# Fitting a helical minibinder to an XRE-family regulator

A leucine on the target's surface lies where the binder's two helices meet, touched by side chains from both. The target is a transcriptional regulator with an XRE-family helix-turn-helix domain from Mucilaginibacter sp. SG538B, and the binder has 89 residues.

Target sequence: MGARKKAKPVTETEKEYFKRMGARLKFYRLLRGYTNYEAFANEFDFPRSTYGKYERGANITLLTLNRILKALEVEYDEFHSGLNSDSSD

Starting binder: KKKKKKKKEEEEEELIEEIKEIAKMLERMYAKYEKLIKEAKKIAKKGGLSKEERKIMARVYEDYKMIKFMKSRFEDEVEEIFEEMEEEQ

Here is the predicted structure of the unmutated complex.
């Protein structure tokens, strides 16, 4: 037990997943009536610049994502199921 | 000193509960996709897939891969959190 292998980089599919998540975050923010992402972030005590990066597809931990989804009142399984059904046409 | 230690313990307990909540949600999602894949395989065995069925199978399998990816990343997140807790003075 001690074999050390290089970690694999995030694939292009996985990078696209983060971009889709960011777009879905924006979708739900707008659905809740927050036209300004800085105002949303401020109201729920998320750092404004960091939150803006998440909407643009930055890497996000599941802990942070879960906290944002609670503010948006969206269950993660609902959020996730809408991300990966849109690869046709 | 005791007040600081008690507050740190409360913060750690809250974090552990968040981790448990996310873990339960991921397991629920994983089980859901395993069921979907099992059902899709039964359809494929009955003799050929329509064009729509092939698209559905591809989407289900991609969603399954993304759930596995997210689960693996979360496990890495948890390991890092645990290591930080061990390193604190």
């Amino acid at each position: 037990m001690g074999a050390r292998k290089k970690a694999k980089p995030v694939t292009e599919t996985e990078k696209e997943y983060f971009k889709r998540m960011g777009a879905r975050l924006k979708f739900y923010r707008l659905l809740r009536g927050y036209t300004n992402y800085e105002a949303f972030a401020n109201e729920f005590d998320f750092p404004r610049s960091t939150y803006g990066k998440y909407e643009r597809g930055a890497n996000i931990t599941l802990l942070t994502l879960n906290r944002i989804l609670k503010a948006l009142e969206v269950e993660y399984d609902e959020f996730h199921s809408g991300l990966n059904s849109d690869s046709s046409d | 000193k005791k007040k600081k230690k008690k507050k740190k313990e409360e913060e750690e307990e809250e974090l552990i509960e968040e981790i448990k909540e996310i873990a339960k949600m991921l397991e629920r999602m994983y089980a859901k996709y395993e069921k979907l894949i099992k059902e899709a395989k039964k359809i494929a065995k009955k003799g050929g897939l329509s064009k729509e069925e092939r698209k559905i199978m591809a989407r289900v399998y991609e969603d399954y891969k993304m759930i596995k990816f997210m689960k693996s990343r979360f496990e890495d997140e948890v390991e890092e959190i645990f290591e930080e807790m061990e390193e604190e003075q």

That leucine is target Leu62. Target residues are always marked as such, and all others belong to the binder. Every structure and binding outcome here is computed, and none is measured. Each variant is made from and compared with the template, the best design so far.

## Variant 1

In helix 1, Ile19 grazes target Leu63 and Glu21 forms a salt bridge with target Lys70. In helix 2, Arg73 touches target Phe18 and hydrogen-bonds to target Asn59, while Glu77 touches target Thr61 and hydrogen-bonds to the backbone of target Leu62. Does predicted binding go up, go down or stay flat with Ile19→Met, Glu21→Tyr, Arg73→Tyr and Glu77→Tyr?

Down, sharply, with no reliable pose. Replacing charged partners with bulky rings may be responsible, though no substitution can be singled out.

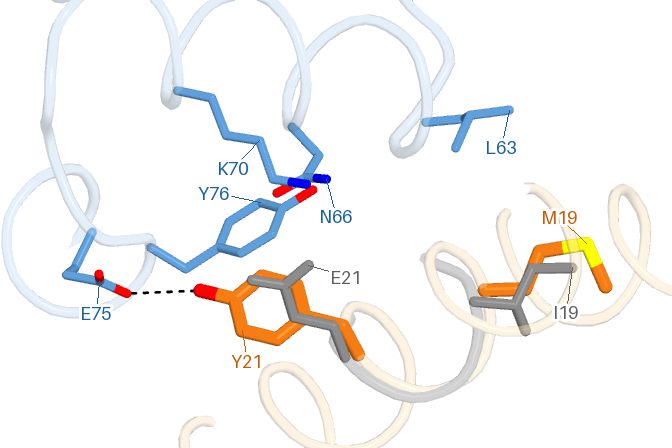
Glu21→Tyr and Ile19→Met near target Leu63, Asn66 and Lys70, with old side chains gray, new ones orange and target residues blue. Only one of the repeated predictions is pictured each time, with dashes for its possible hydrogen bonds; a bond that most other predictions lack is treated as absent in the text.

## Variant 2

Glu77→Asp shortens the acid that reaches target Thr61 and the target Leu62 backbone. Is predicted binding increased, decreased or unchanged?

Essentially unchanged, so the template stays. Asp77 only brushes target Thr61 and lacks the hydrogen bond. Elsewhere, Ile67 gains contact with target Tyr76 and Glu18 loses contact with target Leu63. Keeping a negative charge here may matter more than that particular bond.

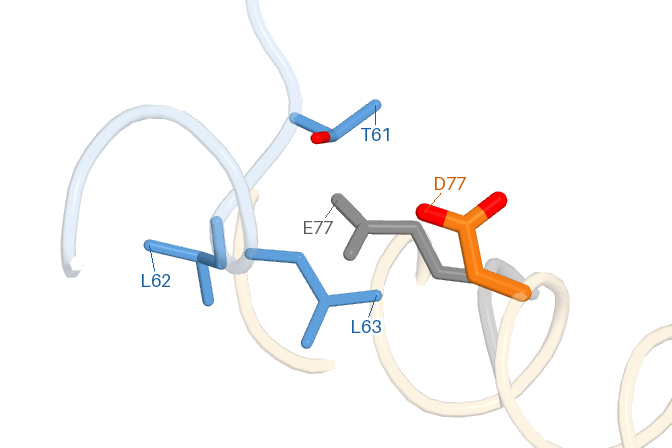
Glu77→Asp beside target Thr61, Leu62 and Leu63.

## Variant 3

Glu18, in helix 1, lies against target Leu63 and pairs with target Arg67. Does Glu18→Thr raise, lower or preserve predicted binding?

It lowers it. Thr18 just grazes target Leu63 and Asn66, and the salt bridge is gone. Glutamate's reach and charge both appear useful.

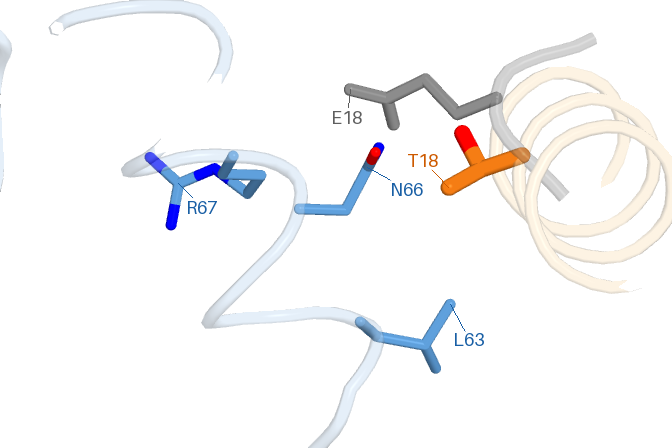
Glu18→Thr beside target Leu63, Asn66 and Arg67.

## Variant 4

In helix 2, Arg54 has no lasting target contact and Asp63 hydrogen-bonds to target Asn84. Do Arg54→Gln and Asp63→Leu send predicted binding up, down or neither?

Up, and this becomes the template. Leu63 nestles among target His80, Ser81, Leu83 and Asn84, with a backbone hydrogen bond to target His80. Ile67 also picks up target Tyr76, while Gln54 stays clear. Leucine's broader packing is the likely cause, although it is not tested alone.

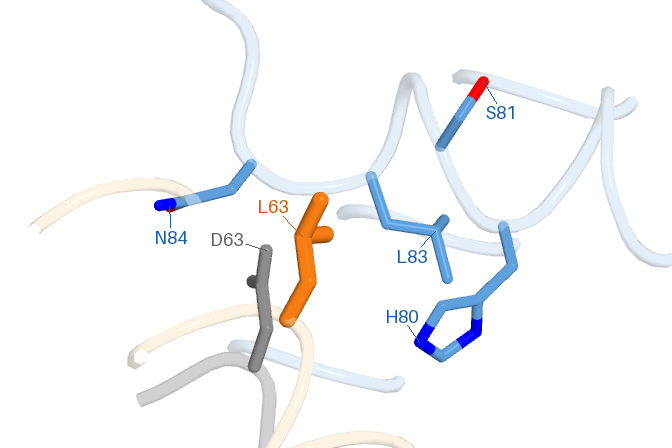
Asp63→Leu among target His80, Ser81, Leu83 and Asn84.

## Variant 5

Along helix 2, Arg59 touches target Asn84 and hydrogen-bonds to target Ser85. Ile67 meets target Tyr76 and His80, Met70 meets target Met21 and Leu62, and Glu86 has no regular partner. Do Arg59→Asn, Ile67→Ser, Met70→Leu and Glu86→Ala leave predicted binding increased, decreased or unchanged?

Increased, and all four are carried forward. Asn59 hydrogen-bonds to target Asn84, Ser67 skims target His80, Leu70 keeps only target Met21, and Ala86 remains free. These positions pack less than before, so the contacts do not readily explain the gain.

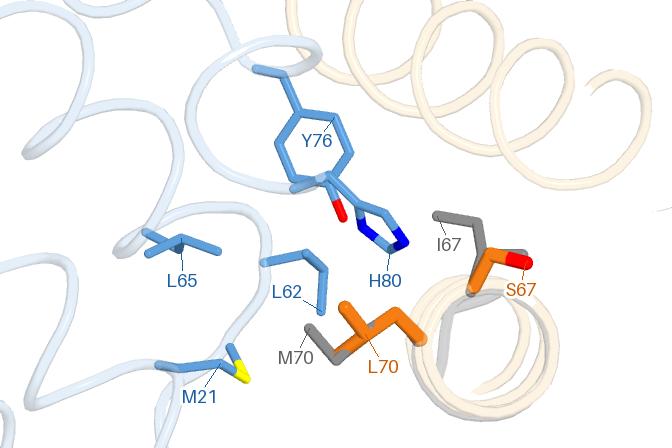
Met70→Leu and Ile67→Ser near target Met21, Leu62, Tyr76 and His80.

## Variant 6

Glu18 contacts target Leu63 and Arg67, and Asn59 bonds to target Asn84. Do Glu18→Ile and Asn59→His raise, lower or preserve predicted binding?

They lower it greatly. Ile18 hardly reaches target Leu63 and Asn66, and His59 touches target Asn84 without a hydrogen bond. The lost salt bridge echoes variant 3, but either substitution could contribute.

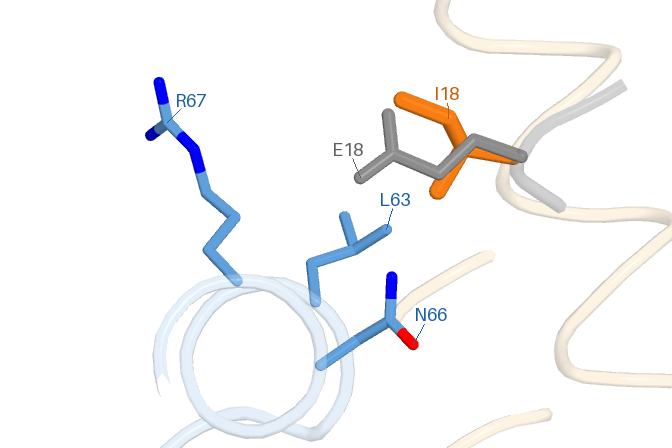
Glu18→Ile beside target Leu63, Asn66 and Arg67.

## Variant 7

Arg73 rests on target Phe18, and Glu77 lies against target Thr61 and Leu62, bonding to the latter's backbone. Is predicted binding up, down or flat with Arg73→Tyr and Glu77→Lys?

Far down, with no dependable pose. Backbone NH groups at the start of a target helix generally suit an acid, so lysine is a plausible culprit, though the tyrosine may share the blame.

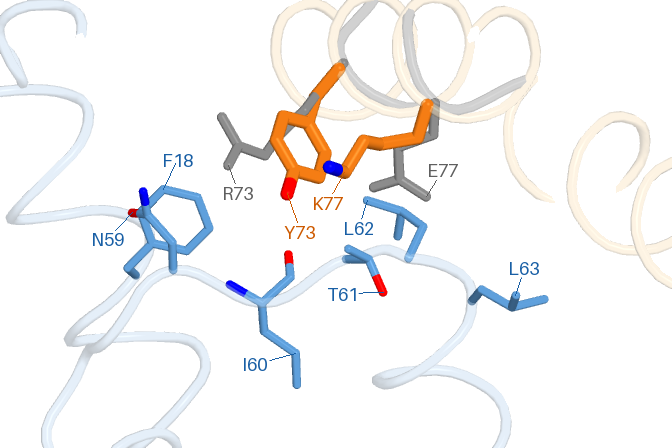
Glu77→Lys and Arg73→Tyr overlaid on the template's pose, near target Phe18, Thr61 and Leu62.

## Variant 8

Arg28, in helix 1, lightly touches target Asp77. Is predicted binding increased, decreased or unchanged by Arg28→Tyr?

Greatly decreased, and the binder cannot be placed with confidence. So faint a contact hardly explains this. Attraction between arginine and the target's acid may count for more than it appears to.

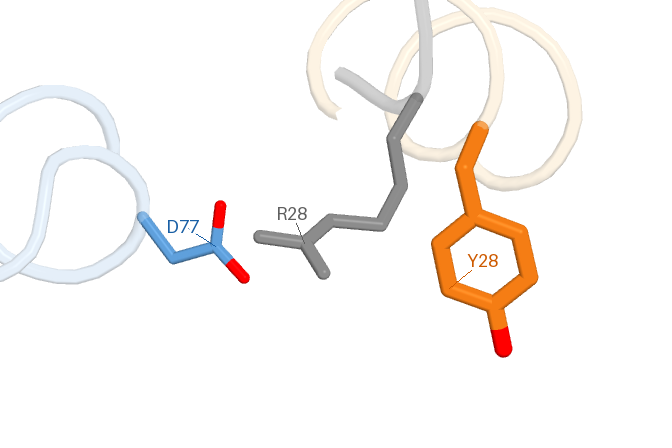
Arg28→Tyr overlaid on the template's pose, beside target Asp77.

## Variant 9

Ile22, in helix 1, sits on target Leu62, Leu63 and Asn66. In helix 2, Met66 covers target Tyr17 and Leu83, Arg73 meets target Phe18, and Glu77 meets target Thr61 and Leu62. Do Ile22→Thr, Met66→Ser, Arg73→Met and Glu77→Leu raise, lower or preserve predicted binding?

They lower it severely, leaving no trustworthy pose. Two hydrophobic side chains shrink and two charges vanish, and any of these losses might suffice.

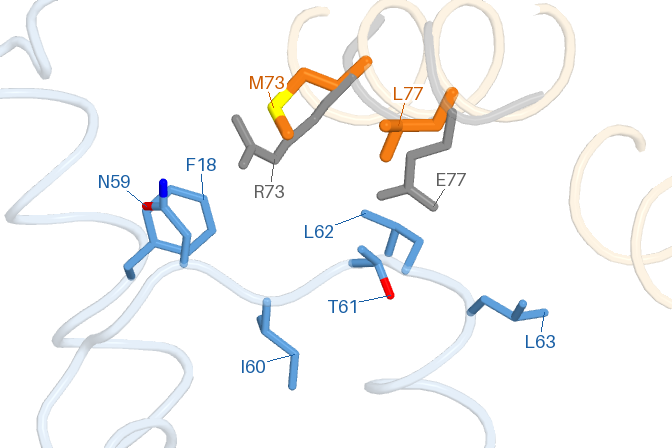
Glu77→Leu and Arg73→Met overlaid on the template's pose, near target Phe18, Thr61 and Leu62.

## Variant 10

Leu26, in helix 1, touches target Leu62 and Tyr76, while Glu77 bonds to the target Leu62 backbone. Do Leu26→Arg and Glu77→Ser move predicted binding up, down or not at all?

Down, steeply, with the pose uncertain. Arginine would bring a charge into a hydrophobic patch, and serine lacks glutamate's charge and length. Their effects cannot be separated.

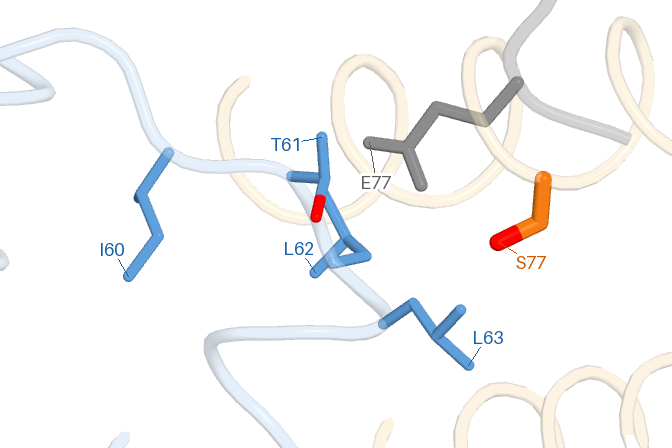
Glu77→Ser overlaid on the template's pose, near target Thr61, Leu62 and Leu63.

## Variant 11

Leu15, in helix 1, leans on target Leu63. Phe69, in helix 2, spans target Glu14, Tyr17 and Phe18. With Leu15→Thr and Phe69→Met, is predicted binding increased, decreased or unchanged?

Decreased. Thr15 only skims target Leu63 and Arg67, and Met69 keeps target Glu14 and Tyr17 but loses target Phe18. Arg73 gains a salt bridge with target Glu14, which apparently cannot offset the thinner hydrophobic packing.

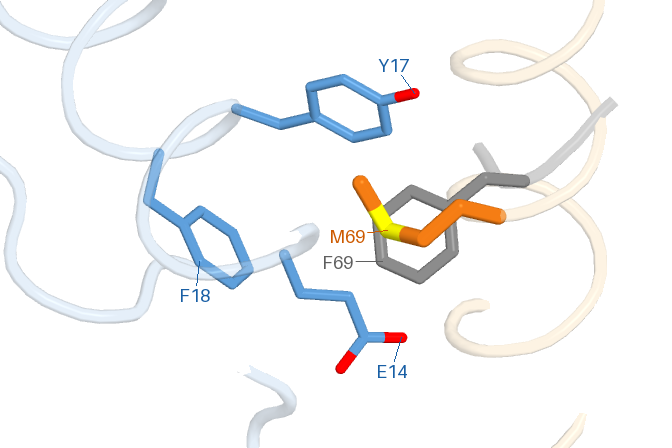
Phe69→Met beside target Glu14, Tyr17 and Phe18.

## Variant 12

The binder's own Glu14, in helix 1, makes no persistent target contact. Does Glu14→Lys raise, lower or preserve predicted binding?

It roughly preserves it, and the template stays. Lys14 also has no steady partner, which probably explains why reversing the charge matters so little.

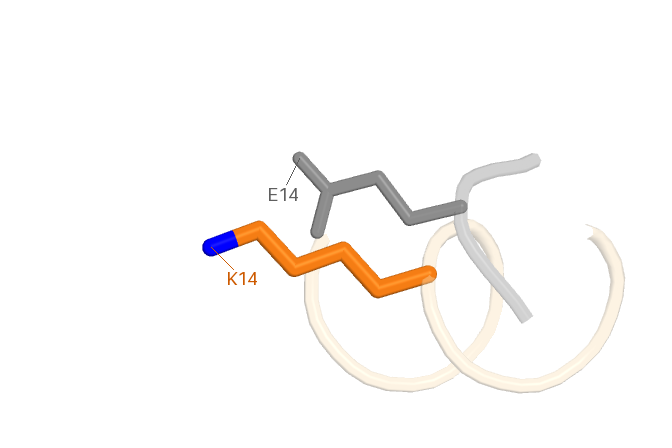
Glu14→Lys, with no target residue close enough to draw.

## Variant 13

Leu15 and Glu18 touch target Leu63, with Glu18 also pairing with target Arg67. Met66 lies on target Tyr17 and Leu83, and Glu77 on target Thr61 and Leu62. Is predicted binding up, down or flat with Leu15→Glu, Glu18→Ile, Met66→Leu and Glu77→Met?

Far down, without a credible pose. Removing both interface acids fits earlier losses, though the other substitutions may add to the damage.

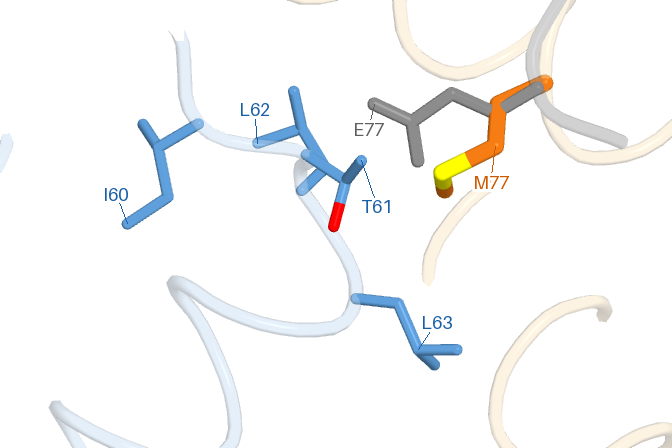
Glu77→Met overlaid on the template's pose, near target Thr61, Leu62 and Leu63.

## Variant 14

Lys4, in helix 1, is off the interface. In helix 2, Lys65 grazes target Tyr17, Leu70 touches target Met21, and Phe74 touches target Leu62. Do Lys4→Ala, Lys65→Ala, Leu70→Phe and Phe74→His leave predicted binding increased, decreased or unchanged?

Heavily decreased, and no pose is convincing. Phenylalanine may crowd position 70, or histidine may be too polar for target Leu62, but neither is isolated.

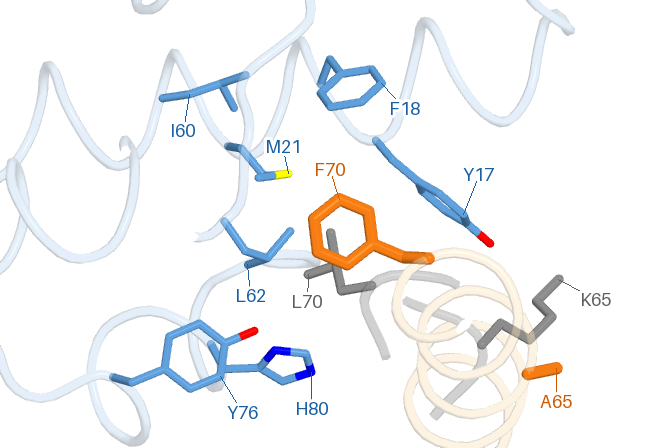
Leu70→Phe and Lys65→Ala overlaid on the template's pose, near target Tyr17, Met21 and Leu62.

## Variant 15

Met25, in helix 1, lies against target Tyr76. Does Met25→Asn raise, lower or preserve predicted binding?

It raises it, giving a new template. Asn25 touches the same tyrosine, so the contacts offer no clear explanation. A shorter, polar side chain may simply fit more comfortably there.

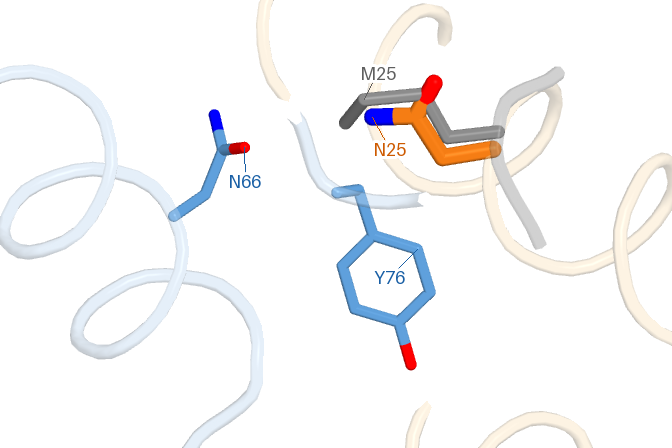
Met25→Asn beside target Asn66 and Tyr76.

## Variant 16

Lys8 and Glu13, early in helix 1, have no steady target partners. Is predicted binding up, down or flat with Lys8→Leu and Glu13→Lys?

About flat, so neither is kept. Both new residues stay off the interface, which likely explains the tolerance. Leu70 gains contact with target Leu62, to no evident benefit.

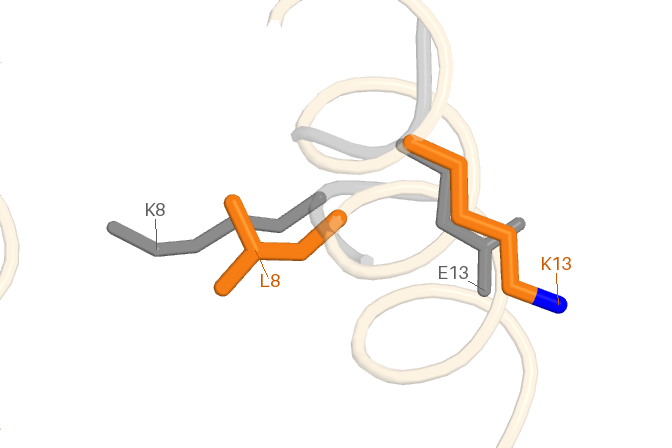
Lys8→Leu and Glu13→Lys, with no target residue close enough to draw.

## Variant 17

Arg28 now forms a salt bridge with target Asp77. Leu63 sits among target His80, Ser81, Leu83 and Asn84, while Lys65 and Ser67 brush target Tyr17 and His80, respectively. Is predicted binding increased, decreased or unchanged with Arg28→Tyr, Leu63→Met, Lys65→Met and Ser67→Thr?

Sharply decreased, with no reliable placement. Arg28→Tyr has this effect alone in variant 8, so little can be inferred about the others.

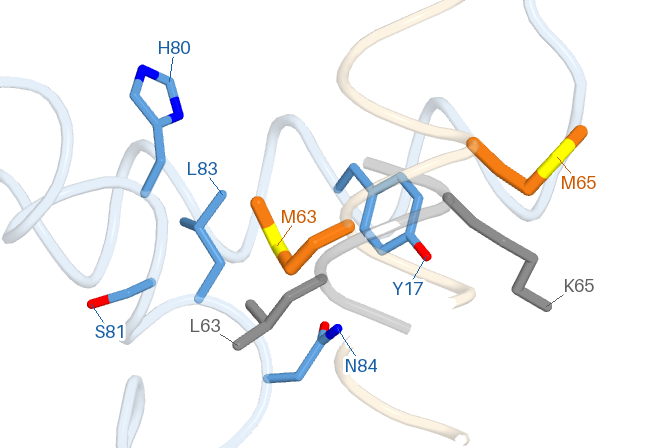
Leu63→Met and Lys65→Met near target Tyr17, His80, Leu83 and Asn84.

## Variant 18

Met29, in helix 1, touches target Tyr76, Asp77 and His80. In helix 2, Glu62 touches target Asn84, Arg73 touches target Phe18, and Glu77 bonds to the backbone of target Leu62 and Leu63. Do Met29→Phe, Glu62→Asp, Arg73→Tyr and Glu77→Leu raise, lower or preserve predicted binding?

They lower it drastically, and the pose is unresolved. Leucine's side chain cannot accept those hydrogen bonds, though again the cause may be shared.

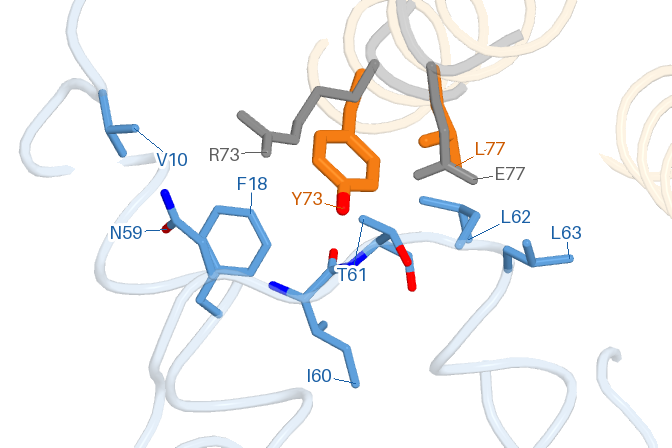
Glu77→Leu and Arg73→Tyr overlaid on the template's pose, near target Phe18, Leu62 and Leu63.

## Variant 19

Glu18 contacts target Leu63 and Arg67, and Asn25 contacts target Tyr76. Is predicted binding up, down or flat with Glu18→Trp and Asn25→Phe?

Far down, with no believable pose. The salt bridge can no longer form, and either large ring could crowd the interface.

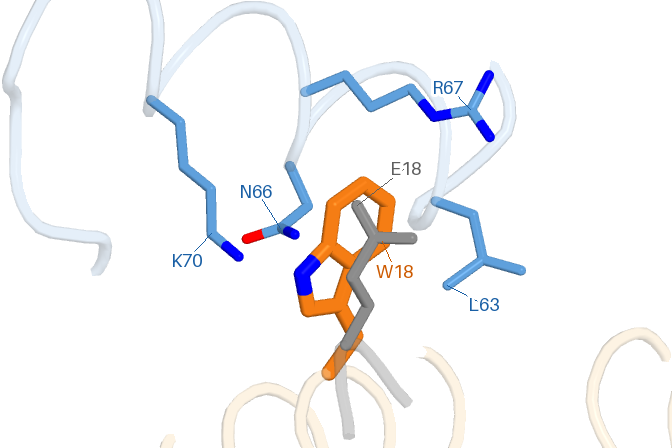
Glu18→Trp beside target Leu63, Asn66, Arg67 and Lys70.

## What this target wants

The best design is variant 15, which carries Met25→Asn, Arg54→Gln, Arg59→Asn, Asp63→Leu, Ile67→Ser, Met70→Leu and Glu86→Ala. Its interface is confidently modelled, and it is predicted to bind far better than the starting design.

Final binder: KKKKKKKKEEEEEELIEEIKEIAKNLERMYAKYEKLIKEAKKIAKKGGLSKEEQKIMANVYELYKMSKFLKSRFEDEVEEIFEEMAEEQ

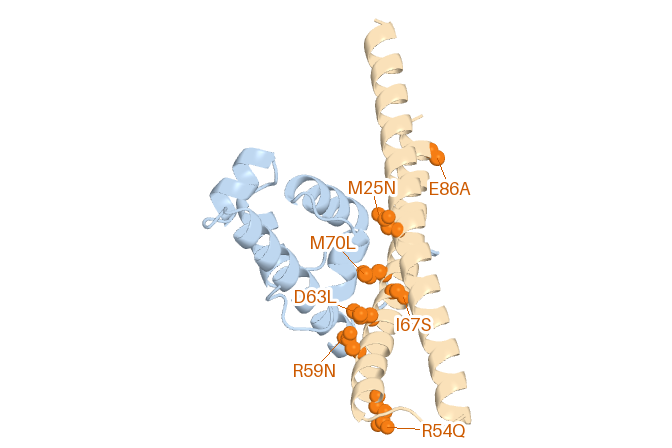
The final complex, with the target pale blue, the binder pale orange and side chains that differ from the start as orange spheres.

The predictions favor a hydrophobic center: Leu15, Ile22, Leu26 and Phe74 over target Leu62 and Leu63, with Met66, Phe69 and Leu70 across target Tyr17, Phe18 and Met21. Met29 and Leu63 flank target His80. Most of these preferences are inferred from contacts and combined substitutions. Beside target Tyr76, a single substitution favors asparagine over methionine at position 25.

Around that center, the predictions favor complementary charges: Glu18 for target Arg67 and Arg28 for target Asp77, each supported by a single substitution. Glu21 also pairs with target Lys70. Position 77 appears to want an acid near the start of the target Leu62 helix. Aspartate is tolerated, while every variant without an acid there fares far worse, though always alongside other changes.

The predictions argue against removing those charges, thinning the hydrophobic packing or adding bulky rings at the interface. Substitutions at positions 8, 13 and 14, away from the target, make little computed difference.